Nanobody design against daunorubicin C-13 ketoreductase

The target was a bacterial daunorubicin C-13 ketoreductase: MKKVFITGSTTGLGFLEAKKLIADGNEVVLHARNEKKAQAVMQKLPGAKGIVVGDLSSMTDLKNIAQEVNDFGTFDSIIHNAGVYSNDQKTIFKVNVLAPYVLTALITKPKSLIYTSSGMHLGSHFTMDKIESGVNYSASKLLILLLTKAIARKWQIPSNAVDPGWVPTRMGGDGANDDLKLGYLTQVKLVEDNTDFSGKYFYHDNETHYDQRADDIKLQDELLQRLAEISDIQLP

The starting nanobody, numbered sequentially rather than by an antibody scheme, was: DVQLQESGGGLVQAGGSLRLSCAASGSLSEASQAGWWRQAPGKEREFVARITPGGYTKLADSVKGRFTISIDSAENTLALQMNRLKPEDTAVYYCFAWSGGYYWGQGTQVTVSS

All structures and effects on binding described here were computed, and none was measured in an experiment.

The first variant combined R50L and Y56F in CDR2. R50 had formed salt bridges with the target's E35 and E68, and Y56 had lain against its Q67, E68 and D71. The pair was predicted to be severely damaging, and no reliable binding pose emerged. Leucine cannot balance two acidic residues, which may explain the loss, although the tyrosine's hydroxyl disappeared at the same time.

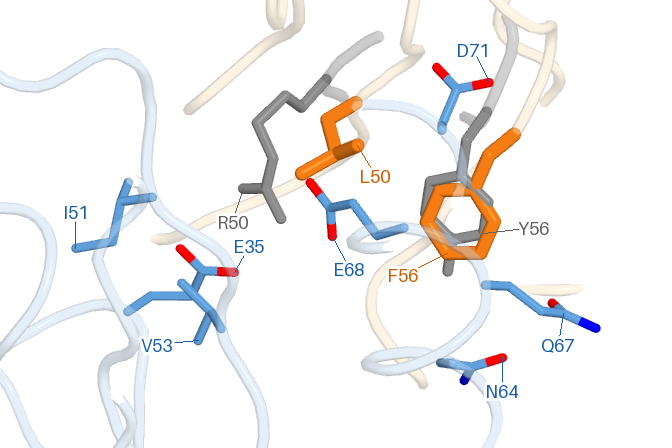
R50L and Y56F near target E35, E68 and D71, with old side chains gray, new ones orange and target residues blue. The close-ups each come from a single predicted structure, whose polar contacts are dashed; the text counts only contacts that most of the models share.

S32D and Y56N came next. S32, in CDR1, had touched the target's K49 and hydrogen-bonded to its backbone, while Y56 had covered the helix bearing E68. This variant underperformed badly in silico and found no dependable position. Asparagine probably covered too little of the helix, and aspartate lacks serine's hydrogen-bond donor.

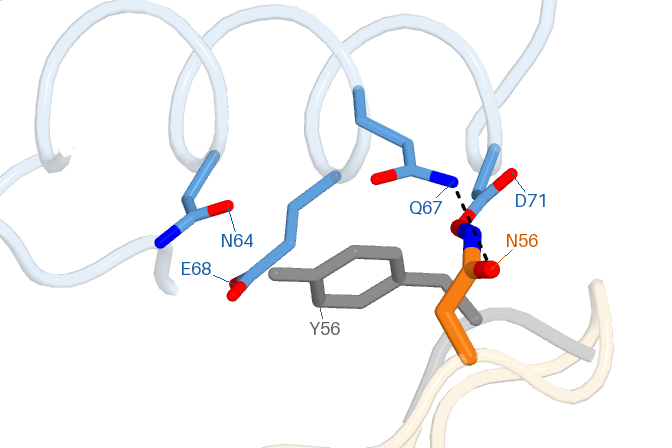
Y56N beside target Q67, E68 and D71.

Another variant joined S32H, G54A and G101D. Besides S32's bond to target K49, this involved CDR2's G54, whose backbone hydrogen-bonded to target D71, and CDR3's G101, which only grazed target P46. The swaps were predicted to destabilize the complex greatly, leaving its geometry uncertain. All three added bulk, so crowding or loop strain was plausible.

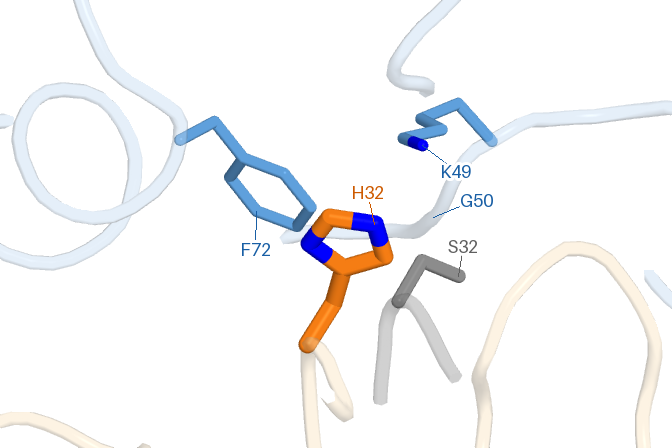
S32H beside target K49, G50 and F72.

R50K and K58G altered the two CDR2 residues that formed salt bridges with the target's E35; R50 also reached target E68, and K58 bonded to the backbone of target V53. The result was predicted to be harmful, though less so than the earlier variants, and again lacked a trustworthy pose. Lysine's retained charge may have softened the loss, but it bridges two acids less readily than arginine, and glycine offered no charge at all.

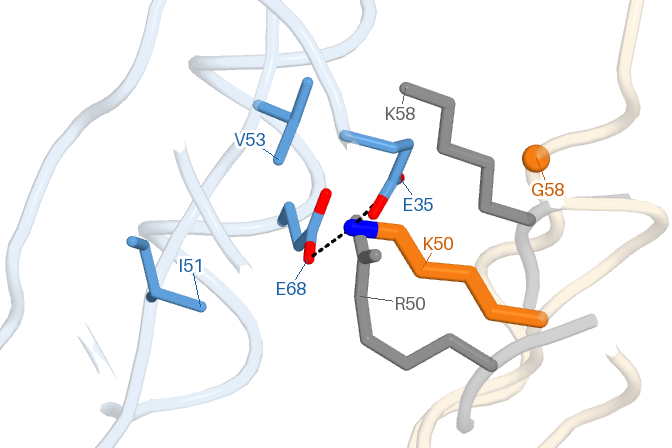
R50K and K58G near target E35, V53 and E68.

In CDR3, G100Y and Y102W replaced a glycine with no steady contact and a tyrosine resting on the target's M42. This variant outperformed the starting nanobody in silico and became the best design so far. Y100 lay over target G47, A48 and K49, and W102 spread across target Q39, M42 and Q43. The larger rings probably buried enough surface to outweigh lost contacts with target G50 and D71, though their separate contributions were unknown.

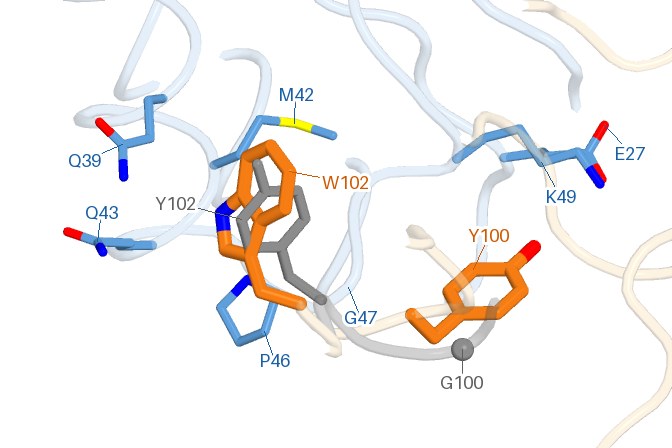
G100Y and Y102W near target Q39, M42, Q43, G47 and K49.

On that background, S32N, Y56Q and Y100L changed the residues that met the target's K49 backbone, its E68 helix and its G47 loop, respectively. Together they were predicted to be highly damaging, and the model could not place the nanobody with confidence. Losing two flat aromatic faces was one possible cause, and enlarging the serine was another.

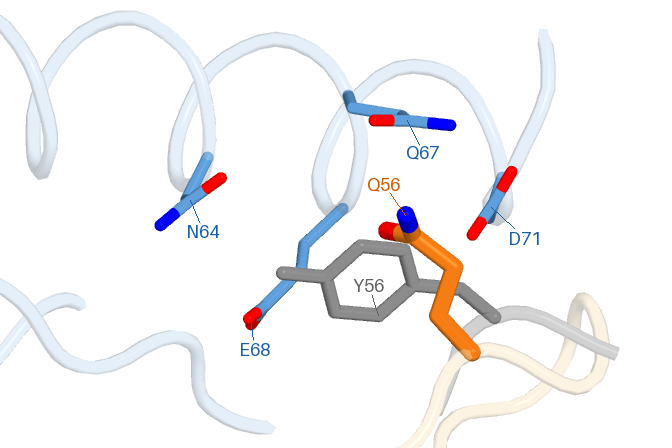
Y56Q beside target Q67, E68 and D71.

S32T and Y100W were more conservative swaps of two residues that both touched the target's K49. The variant fell far short of the best design so far in silico, with no settled pose. Threonine kept a hydroxyl and tryptophan an aromatic face, so shape may have mattered here as well as chemical class.

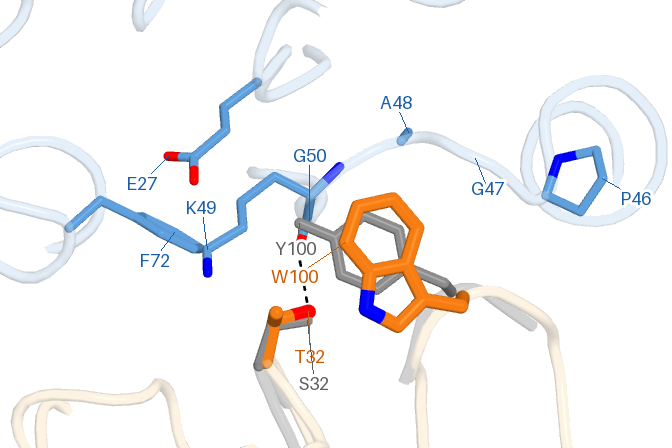
S32T and Y100W around target G47, A48 and K49.

Q33K was paired with P53H. Q33, in CDR1, had hydrogen-bonded to the target's E68 and I51 backbone and leaned on its F72, whereas P53, in CDR2, had scarcely reached target D71. A strongly harmful effect was predicted, with no credible pose. Lysine cannot both donate and accept hydrogen bonds as glutamine does, and removing the proline may have loosened CDR2.

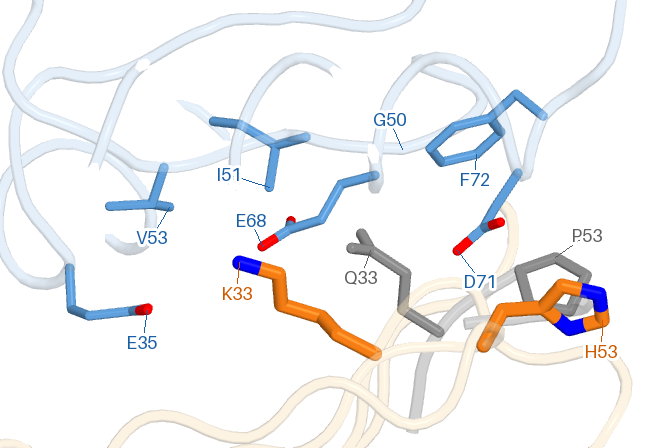
Q33K and P53H near target I51, E68, D71 and F72.

S32I and G54N revisited the small residues bonded to the target's K49 backbone and D71. They were predicted to destabilize the complex severely, and the binding arrangement was unresolved. Isoleucine has no hydroxyl to offer, while any side chain at 54 might disturb a turn that relies on glycine's flexibility.

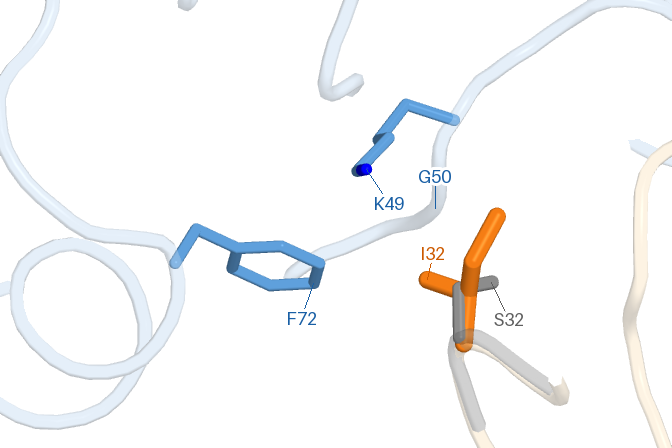
S32I beside target K49, G50 and F72.

Y56M and Y100W replaced the tyrosines lying on the target's E68 helix and G47 loop. In silico the variant underperformed by a wide margin and yielded no reliable pose. Flexible methionine may have substituted poorly for a rigid ring, but Y100W had already appeared in a losing variant and could equally have been responsible.

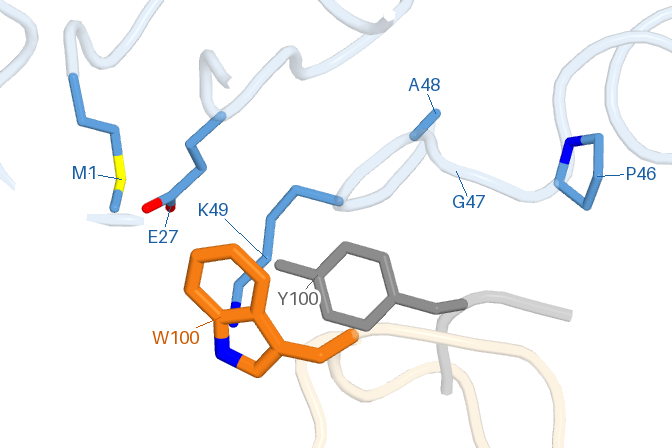
Y100W beside target G47, A48 and K49.

A34S, T52S and K58R were then tried together. A34, in CDR1, had no steady contact; T52, in CDR2, touched target E68 and hydrogen-bonded to target D71; and K58 engaged the target's E35 and V53 backbone. The combination was predicted to be advantageous, and all three swaps were carried forward. S52 now hydrogen-bonded to target E68 and rested against D71. R58 kept the backbone bond but moved its salt bridge to target E68, and S34 remained out of contact. Y56 gained hydrogen bonds to target N64 and Q67, and P53 met target F72, although R50 lost touch with target V53 and Y100 with target A48. A better-seated CDR2, with more polar partners around the target's E68, was the likely benefit.

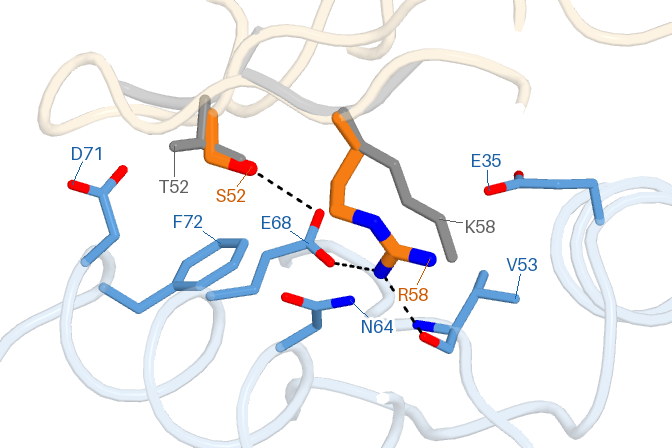
T52S and K58R near target E35, V53, E68 and D71.

R58F and G101L replaced that new arginine, which held target E68 and V53, and a glycine now making a backbone-to-backbone hydrogen bond with target P46. The prediction was that they were very harmful, and no pose could be trusted. Phenylalanine can make neither of arginine's polar interactions, and leucine may have distorted CDR3.

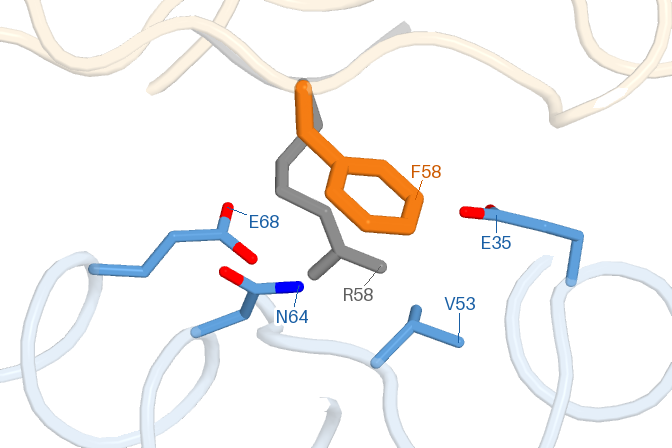
R58F near target E35, V53 and E68.

R50F and G54N changed the arginine bridging target E35 and E68 and the glycine bonded to target D71. This pair was predicted to be heavily damaging, without a convincing pose. An uncharged ring would probably leave the acids poorly compensated, though G54N was also a repeat suspect.

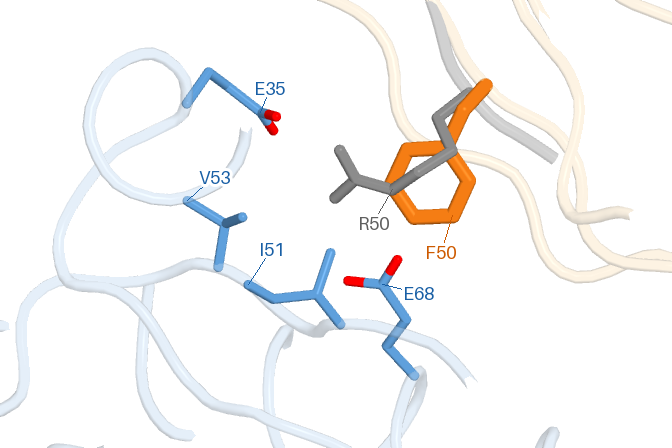
R50F near target E35 and E68, with the variant laid onto the earlier design's pose.

R50Y, R58M and Y100L swapped both arginines facing the target's acidic patch, plus a tyrosine that by then touched only target G47. The variant greatly underperformed the best design so far in silico, and its placement was uncertain. Removing both positive charges beside target E68 was the simplest explanation.

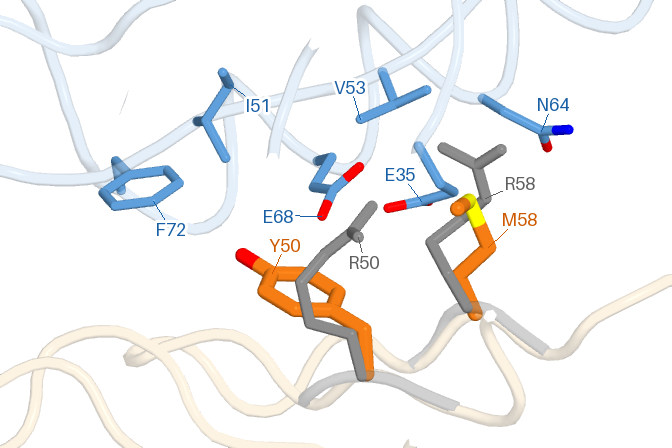
R50Y and R58M near target E35, V53 and E68, with the variant overlaid on the earlier design's pose.

G55L, Y56F and Y100V followed. G55's backbone had bonded to target D71, Y56 had covered the adjoining helix while hydrogen-bonding to target N64 and Q67, and Y100 had touched target G47. Marked destabilization of the complex was predicted, with no dependable pose. Phenylalanine lacks the hydroxyl available for polar bonds, and leucine may have strained the CDR2 turn.

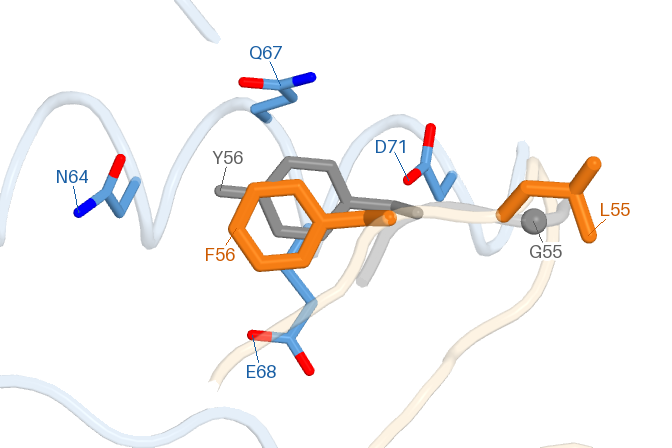
G55L and Y56F along target N64, Q67, E68 and D71.

S52K and Y100K put lysines in place of the serine contacting target E68 and D71 and the tyrosine at target G47. They were predicted to be severely harmful, and no clear pose was found. Although lysine complements acids in charge, it was probably too long for a site that had accommodated threonine and serine.

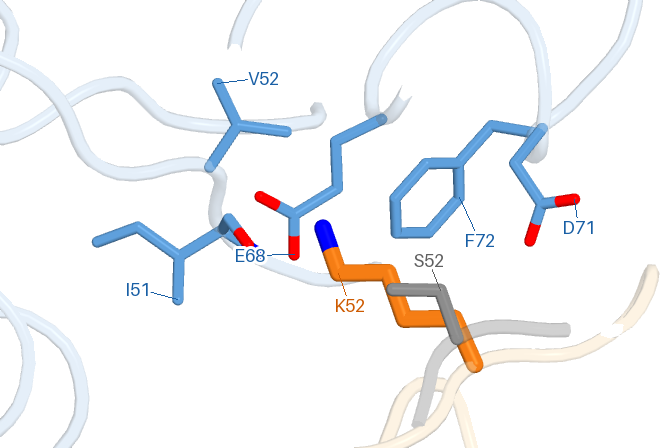
S52K near target E68, D71 and F72, with the variant placed on the earlier design's pose.

L28I and W98I changed a CDR1 leucine without steady contacts and a CDR3 tryptophan that touched target M42, P46 and A48 and hydrogen-bonded to the A48 backbone. This variant outperformed the best design so far by a large margin in silico, and both swaps were kept. I28 made no steady contact, I98 touched only target M42, and Y100 left target G47. Meanwhile G54 gained a backbone-to-backbone bond with target D71, and framework residue W104 reached target Q39. These contacts did not readily explain so large a gain; the smaller residue at 98 may have let the nanobody settle better, or I28 may have acted indirectly.

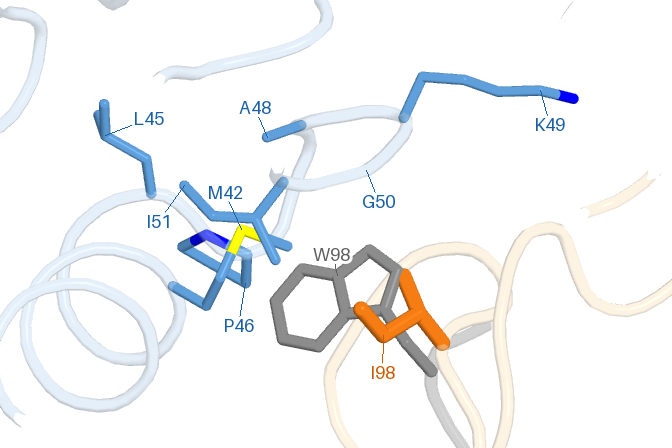
W98I near target M42, P46 and A48.

That variant was the best overall, carrying L28I, A34S, T52S, K58R, W98I, G100Y and Y102W. It far outperformed the start in silico, with a confidently modeled interface.

Its sequence was: DVQLQESGGGLVQAGGSLRLSCAASGSISEASQSGWWRQAPGKEREFVARISPGGYTRLADSVKGRFTISIDSAENTLALQMNRLKPEDTAVYYCFAISYGWYWGQGTQVTVSS

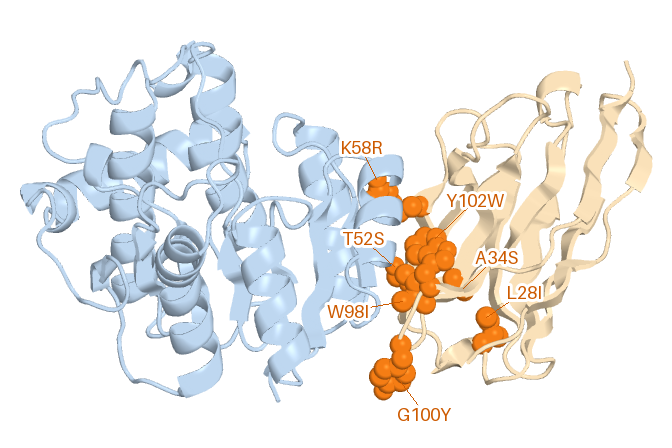
The final complex, with the target pale blue, the nanobody pale orange and side chains that differ from the start shown as orange spheres.

No swap was tested alone, so the preferences are inferences from combinations. The predictions favored arginines at binder positions 50 and 58 against the target's acidic patch of E35 and E68, a small hydroxyl residue at 52, glycines at 54 and 55 presenting backbone to target D71, and tyrosine at 56 along the same helix. They also favored keeping the binder's S32 and Q33 against the backbone of target K49 and I51. Around target M42 and Q39, the preferred binder arrangement was a compact isoleucine at 98 and a broad tryptophan at 102, with G101 bonded to target P46. Binder framework residues W37, F47 and W104 covered target E35 and Q39, and the binder's E44 paired with target K36.

The predictions argued against removing positive charge at binder positions 50 and 58, adding bulk at 32, 52, 54, 55 or 101, and replacing Y56. Every variant that replaced the binder's Y100 also lost, but that residue ended without a steady contact, so the case for keeping it was less certain.